A phenylalanine sits on a helix of a cysteine desulfurase from Lactobacillaceae, offering a broad hydrophobic ring for a binder to cover. About a turn away is an aspartate, so this site mixes nonpolar surface with a negative charge. The binder here is a nanobody. All structures and binding effects below come from computation, and none has been measured.

The target: MMAFNEVVRLKGDDHQYQLSSELKLFTLSDLGFTKTRNGNFEFKRSLDPNSPYLKKSIKLKVMIKQDLKSFKLSVVDGSELKEVDIFSTDKYENERTQFDFLMDNFILRKVFIKS

The starting nanobody: EVQLVESGGGVVQPGGSLRLSCAASGFTLGDGVTYWYRQAAGIERELIARIITINYTTYVDSVKGRFTISRDNSENTMYLQMNSLRAEDTGLYYCAKLDDASGAFGALIWGQGTLVTVSS

Backbone model:
């Protein structure tokens, strides 16, 4: 289980992410984040365009701390226990495409900045 | 109704230039992530450029330094300026918009395409 951080770099990714200073709570709701029992904001989405089943697909998971200052970001397998490197090989080209679409939208909506 | 209409394609010699336009209706281009793709005969469509915000544009390596994506929010139109054209740039060019509905899984809204032929 990854800790909350101010800056996150995914396994195999040459880029890193930070929360935007312009992030607003209503934006998270609009994007499909849900509030956890701890008051944090959680988002989970399958990265497999050919698999509608979350349990068996590689997934993007995002958890944003209640104060909007730190977050967790991970790409995991169907068990959600194992981090998957979708960046270093050609095996995951479709998953990278879906990941990029989601992150493009998060950047547009001022959830993240990418560097 | 959301529509994207490309124009500006044509026949040009190697080393020449073209400017493609993508006119949007039914939504505001500045409110979405938009892309240029191209498709050569017998090949999958490939992303070539994207614009997330005015200050955040990216390009695939094969077009960097030759192509420039831009948009004019007052005209609700996106552009692709293509310079130093090569034969391998021949193809059908599409603009696309990321469907930003949270229930849409990786969907793009596509234009119909405009043909670019680079021929000596």

Numbering runs sequentially along each chain, without an antibody scheme. In the starting model, the binder's Tyr35, Leu98 and Leu108 gather around that ring, the target's Phe101. The target's Asp104 takes a hydrogen bond from Tyr35 and a salt bridge from the binder's Arg50. Each mutant is built from, and compared with, the best design so far, called the template.

## Mutant 1: positions 52, 56 and 100

Changing isoleucine 52 to phenylalanine, tyrosine 56 to aspartate and aspartate 100 to glutamine is predicted to be very harmful to binding. In the template's CDR2, Ile52 rests against the target's Asp104, Ile107 and Leu108, while Tyr56 lies on its Ile107 and Lys114. The binder's Asp100 only grazes the target's Asn105.

The mutant cannot be placed reliably, so its contacts are unknown. A ring at 52 may crowd the helix, and aspartate would cover Ile107 poorly, but the effects cannot be separated.

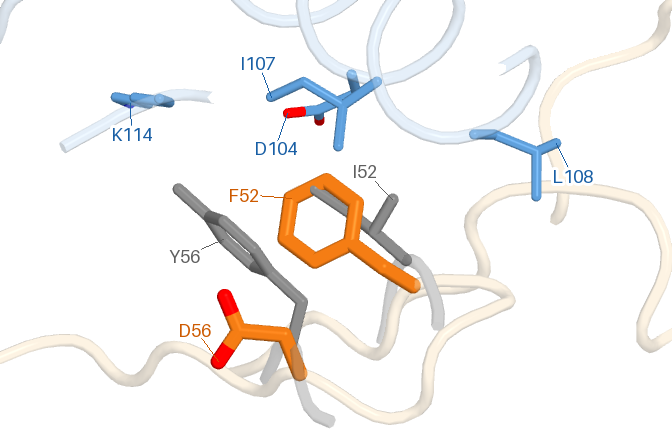
Isoleucine 52 to phenylalanine and tyrosine 56 to aspartate, overlaid on the template's pose, with old side chains gray, new ones orange and the target's Asp104, Ile107, Leu108 and Lys114 blue. In every panel, a dashed line is a polar contact in that particular model; some don't hold up in repeat predictions, and the text doesn't count them.

## Mutant 2: position 35

With tyrosine 35 changed to proline, the binder is predicted to bind far less strongly. This CDR1 tyrosine does two jobs, laying its ring against the target's Phe101 and hydrogen bonding to Asp104. Proline has neither the reach nor the hydroxyl, and it may also distort the backbone. No dependable complex emerges to show which matters more.

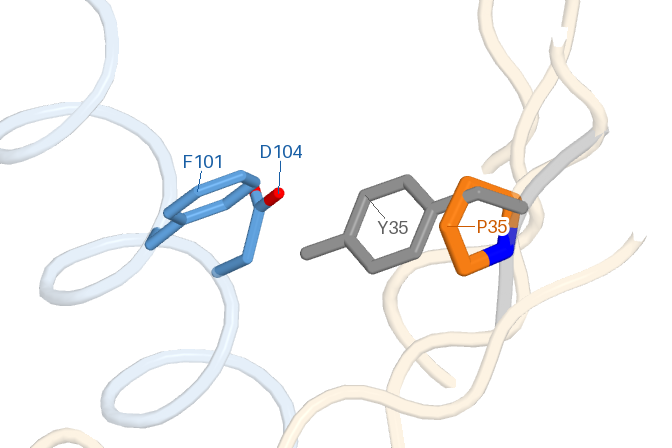
Tyrosine 35 to proline, overlaid on the template's pose beside the target's Phe101 and Asp104.

## Mutant 3: position 55

The asparagine 55 to glutamate mutant is predicted to perform better than the template. Neither side chain at this CDR2 position keeps a lasting contact with the target, so the contacts do not explain the gain. Glu55 joins the template.

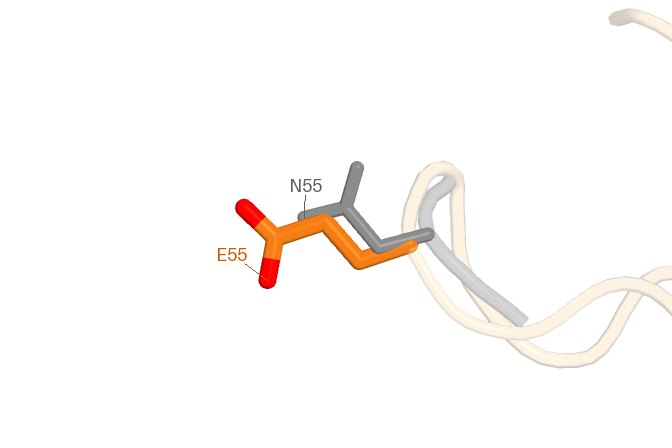
Asparagine 55 to glutamate, with no target residue near enough to draw.

## Mutant 4: positions 30, 98 and 106

The prediction for glycine 30 to alanine, leucine 98 to histidine and glycine 106 to leucine is a large loss. In the template, Gly30 of CDR1 just brushes the target's Leu108. In CDR3, Leu98 sits against the target's Phe101, and the backbone of Gly106 hydrogen bonds to its Gln98.

A polar histidine might suit Phe101 less well than leucine does. With three changes and no trustworthy model of the complex, however, that is only a possibility.

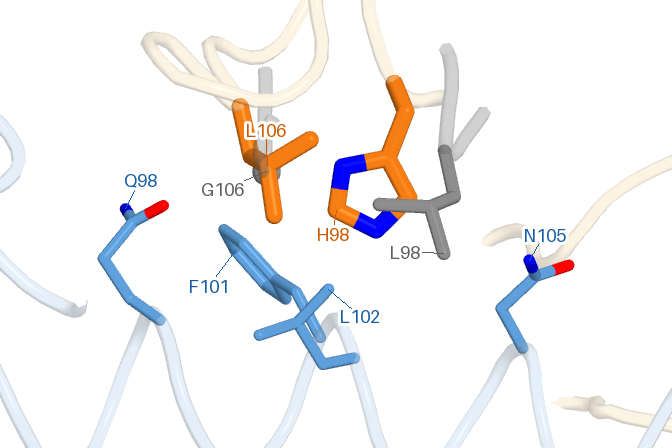
Glycine 106 to leucine and leucine 98 to histidine, with the target's Gln98, Phe101, Leu102 and Asn105.

## Mutant 5: position 32

Predicted binding is about the same after changing glycine 32 to threonine. Both residues merely skim the target's Leu108 from CDR1. Elsewhere, the binder's Leu98 gains contact with the target's Asn105 and its Phe105 with the target's Arg45, while its Gly103 loses a backbone hydrogen bond to that arginine. These shifts may offset one another. The template keeps Gly32.

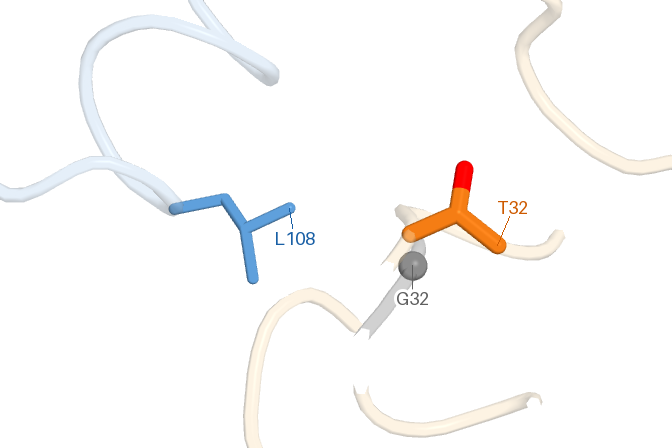
Glycine 32 to threonine, beside the target's Leu108.

## Mutant 6: positions 33, 50 and 105

Together, valine 33 to lysine, arginine 50 to tyrosine and phenylalanine 105 to lysine do severe harm to predicted binding. The template's Val33 nestles against the target's Asp104 and Leu108, and Arg50 pairs with the charge of Asp104. Phe105 of CDR3 lies along the target loop from Pro49 to Pro52.

The mutant finds no convincing position on the target. Losing the arginine's salt bridge while putting charges at two hydrophobic positions is a plausible cause.

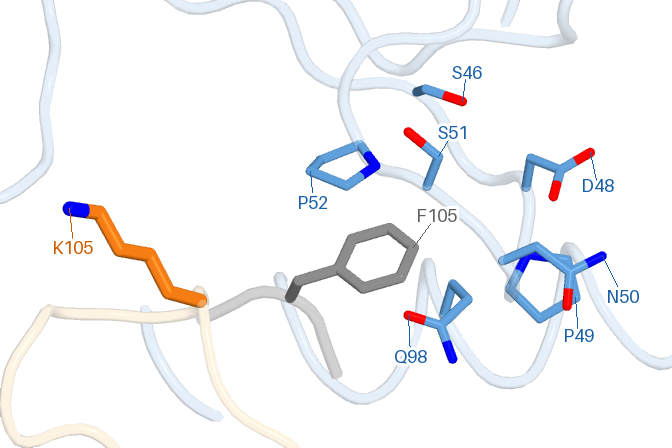
Phenylalanine 105 to lysine, overlaid on the template's pose near the target's Asp48 to Pro52 and Gln98.

## Mutant 7: positions 35, 52 and 105

Carrying tyrosine 35 to lysine, isoleucine 52 to phenylalanine and phenylalanine 105 to tryptophan, the binder is expected to bind much more weakly. The original residues meet the target at Phe101 and Asp104, around Ile107, and at the Pro49 loop, respectively. The new contacts cannot be established. Lysine could in principle pair with Asp104, but it lacks tyrosine's flat ring, and the two larger aromatics may not fit.

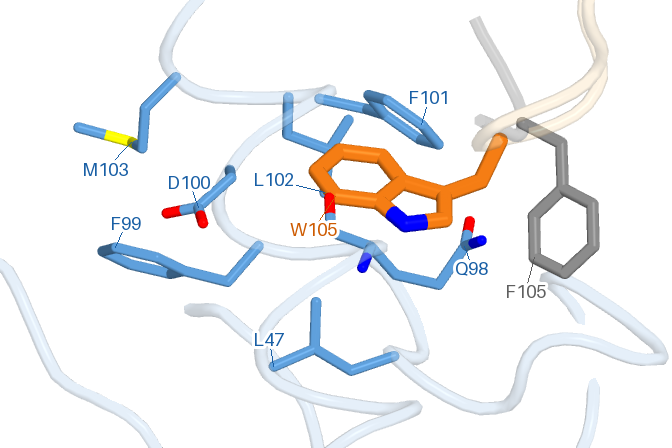
Phenylalanine 105 to tryptophan, overlaid on the template's pose with the target's Leu47 and Gln98 to Met103.

## Mutant 8: positions 52, 98 and 105

The mutant with isoleucine 52 to histidine, leucine 98 to phenylalanine and phenylalanine 105 to leucine is predicted to perform far worse than the template. It reshapes the side chains facing the target's Ile107, Phe101 and Pro49 all at once, and its placement is uncertain. Two of the changes stay hydrophobic, so shape may matter, although the histidine alone could be responsible.

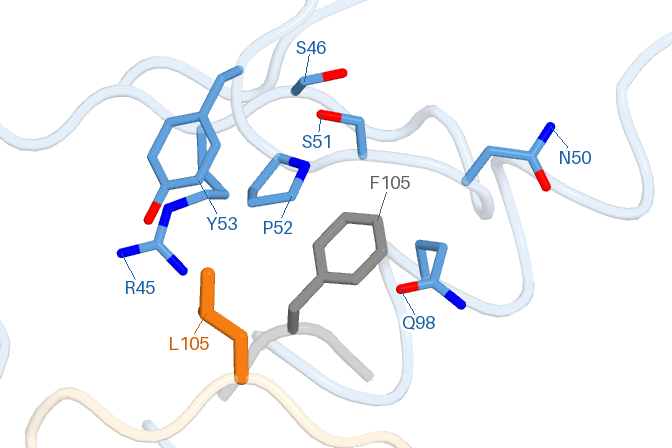
Phenylalanine 105 to leucine, overlaid on the template's pose near the target's Arg45, Asn50 to Tyr53 and Gln98.

## Mutant 9: position 106

The prediction for glycine 106 to leucine is a gain. Glycine offers only a backbone hydrogen bond to the target's Gln98. Leucine keeps that bond and adds a side chain that settles against the target's Phe101 and Leu102, probably burying nonpolar surface that glycine leaves uncovered.

Leu106 joins the template. The same change appears in mutant 4, which suggests that the loss there comes from the other changes or from the combination.

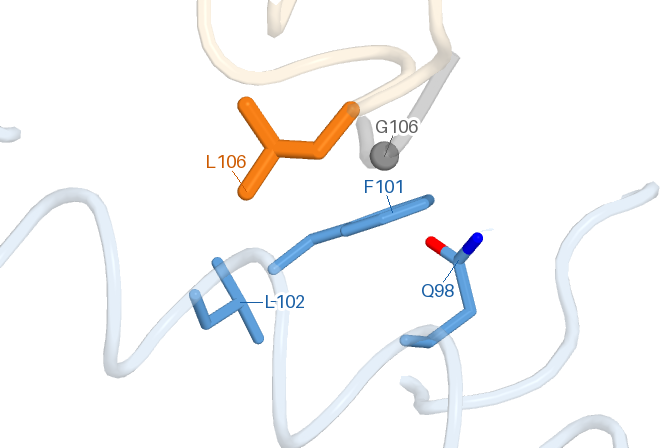
Glycine 106 to leucine, with the target's Gln98, Phe101 and Leu102.

## Mutant 10: positions 32, 35 and 106

Modelled binding is badly impaired by glycine 32 to alanine, tyrosine 35 to lysine and leucine 106 to isoleucine. The template's Gly32 hardly reaches the target, whereas Tyr35 and Leu106 both touch its Phe101.

There is no reliable complex to inspect. Losing Tyr35 is a natural suspect, since mutants 2 and 7 also replace it, but isoleucine branches closer to the backbone than leucine and could fit differently too.

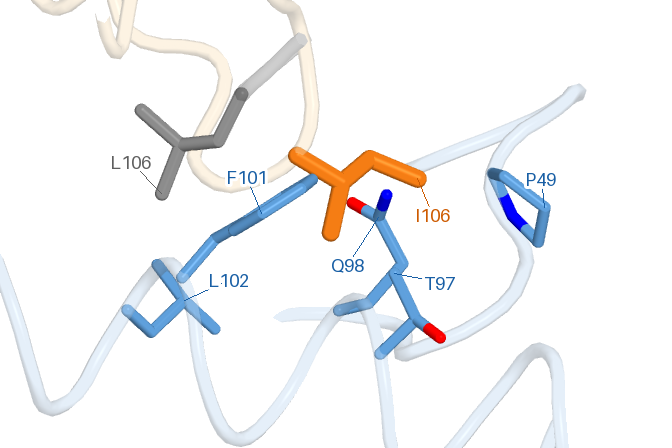
Leucine 106 to isoleucine, overlaid on the template's pose with the target's Pro49, Thr97, Gln98, Phe101 and Leu102.

## Mutant 11: positions 32, 33 and 52

Changing glycine 32 to phenylalanine, valine 33 to phenylalanine and isoleucine 52 to asparagine is computed to be very harmful. The template's Val33 and Ile52 share the target's Asp104 and Leu108, with Gly32 at the edge. The mutant has no well-defined bound arrangement. Two new rings may overfill the CDR1 side, while asparagine would remove hydrophobic cover from the target's Ile107.

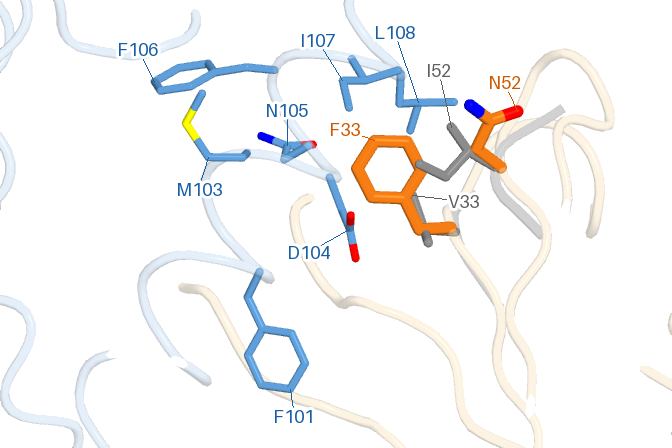
Valine 33 to phenylalanine and isoleucine 52 to asparagine, overlaid on the template's pose along the target's Phe101 and Met103 to Leu108.

## Mutant 12: positions 100, 103 and 107

With aspartate 100 to threonine, glycine 103 to proline and alanine 107 to serine, the binder is predicted to bind more strongly. All three lie in CDR3. Thr100 leans on the target's Asn105, where the aspartate has no consistent contact. Pro103 lacks the glycine's backbone hydrogen bond to the target's Arg45 in this model, and Ser107 gives up alanine's faint touch on its Phe101.

The new packing may help, or proline may stiffen the loop, but no change is tested alone. All three enter the template.

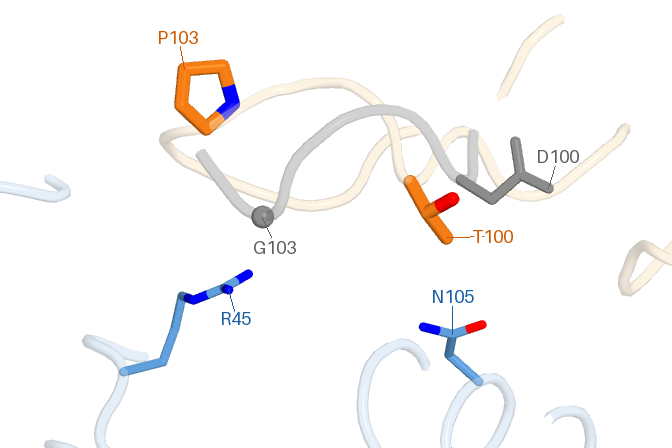
Glycine 103 to proline and aspartate 100 to threonine, with the target's Arg45 and Asn105.

## Mutant 13: position 108

Changing the binder's leucine 108 to valine gives a mutant predicted to perform worse than the template. Both side chains reach from CDR3 to the target's Phe101, but the shorter valine may cover the ring less well. The binder's Tyr56 also loses contact with the target's Lys114, so the cost may not be entirely local. Leucine stays.

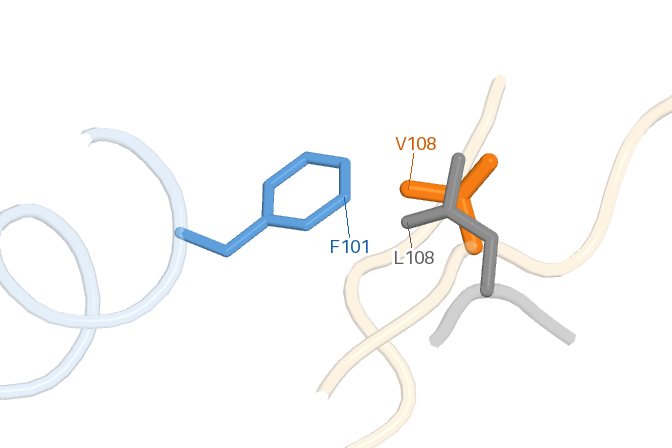
Leucine 108 to valine in the binder, beside the target's Phe101.

## Mutant 14: positions 33, 106 and 108

The computed result for valine 33 to tyrosine, leucine 106 to aspartate and leucine 108 to tyrosine is a large loss. In the template, both leucines press on the target's Phe101, and Val33 meets its Asp104 and Leu108. The mutant's contacts remain unresolved. Burying aspartate beside the target's Phe101 and Leu102 would likely be costly, and either tyrosine may be too bulky.

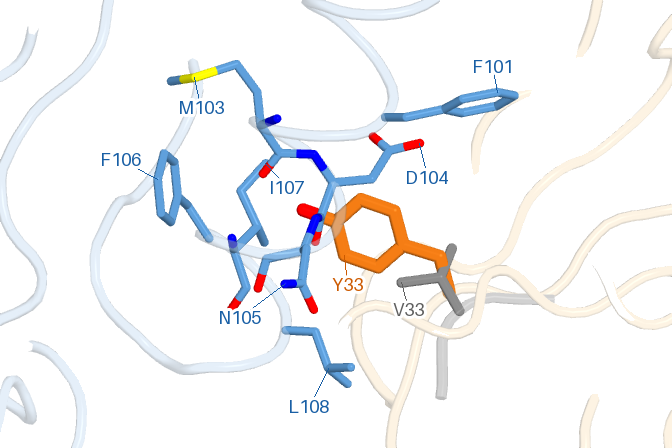
Valine 33 to tyrosine, overlaid on the template's pose along the target's Phe101 and Met103 to Leu108.

## Mutant 15: position 56

Predicted binding is roughly preserved on changing tyrosine 56 to tryptophan. In the current template the tyrosine rests on the target's Lys114, and the larger ring reaches its Ile107 as well. Meanwhile, the binder's framework Glu44 comes near the target's Glu93. Repulsion between them may offset the added contact, or that contact may be worth little. The template keeps Tyr56.

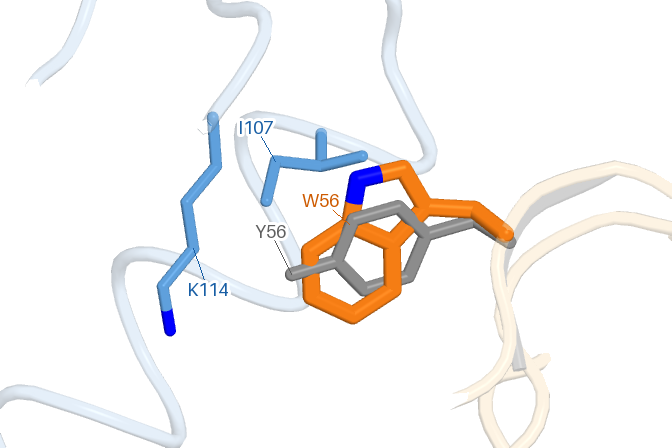
Tyrosine 56 to tryptophan, with the target's Ile107 and Lys114.

## Mutant 16: positions 30, 102 and 104

Changing glycine 30 to arginine, serine 102 to asparagine and alanine 104 to glutamate is predicted to benefit binding. Arg30, like the glycine, only grazes the target's Leu108, and position 102 has no regular partner before or after. Ala104 lightly touches the target's Arg45, Pro52 and Tyr53, whereas Glu104 brushes only Arg45.

Attraction to that arginine is possible, but the contacts do not clearly explain the gain, which comes despite the binder's Glu44 approaching the target's Glu93. All three changes are kept.

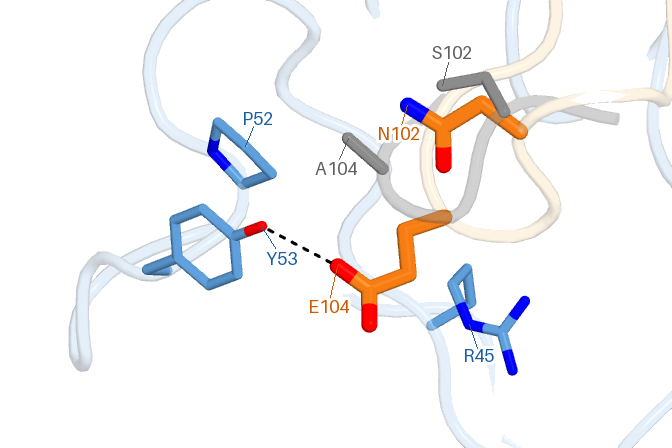
Alanine 104 to glutamate and serine 102 to asparagine, with the target's Arg45, Pro52 and Tyr53.

## What the target wants

Mutant 16 is the best design overall, with far better predicted binding than the start. It carries Arg30, Glu55, Thr100, Asn102, Pro103, Glu104, Leu106 and Ser107. Its interface is modelled with confidence, and here Pro103 does make the backbone hydrogen bond to the target's Arg45.

The final nanobody: EVQLVESGGGVVQPGGSLRLSCAASGFTLRDGVTYWYRQAAGIERELIARIITIEYTTYVDSVKGRFTISRDNSENTMYLQMNSLRAEDTGLYYCAKLDTANPEFLSLIWGQGTLVTVSS

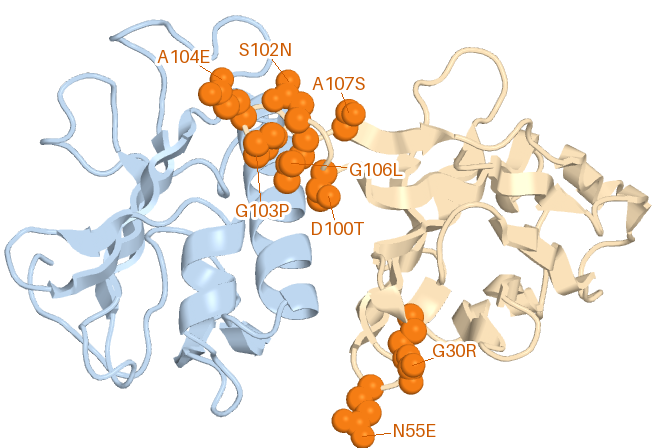
The whole final complex, with the target pale blue, the binder pale orange and the side chains that differ from the start as orange spheres.

The predictions favor a hydrophobic collar around the target's Phe101, formed by the binder's Tyr35, Leu98, Leu106 and Leu108. Single changes give the firmest evidence: tyrosine is preferred over proline at 35, leucine over glycine at 106, and leucine over valine at 108. The favored designs also serve the target's polar groups, with Tyr35 and Arg50 meeting Asp104 and the backbone at binder position 106 meeting Gln98.

Farther along the helix, those designs keep the binder's compact Val33 and Ile52, plus an aromatic at 56, where tyrosine and tryptophan do about equally well. They also keep Phe105 by the target's Pro49. The case for positions 33, 50, 52, 98 and 105 is less direct, because they change only in combination.

The predictions argue against replacing Tyr35, and against combinations that bring charge, polarity or bulkier rings into these packed positions. They leave more room at the rim, where several positions with little or no target contact accept polar and charged side chains.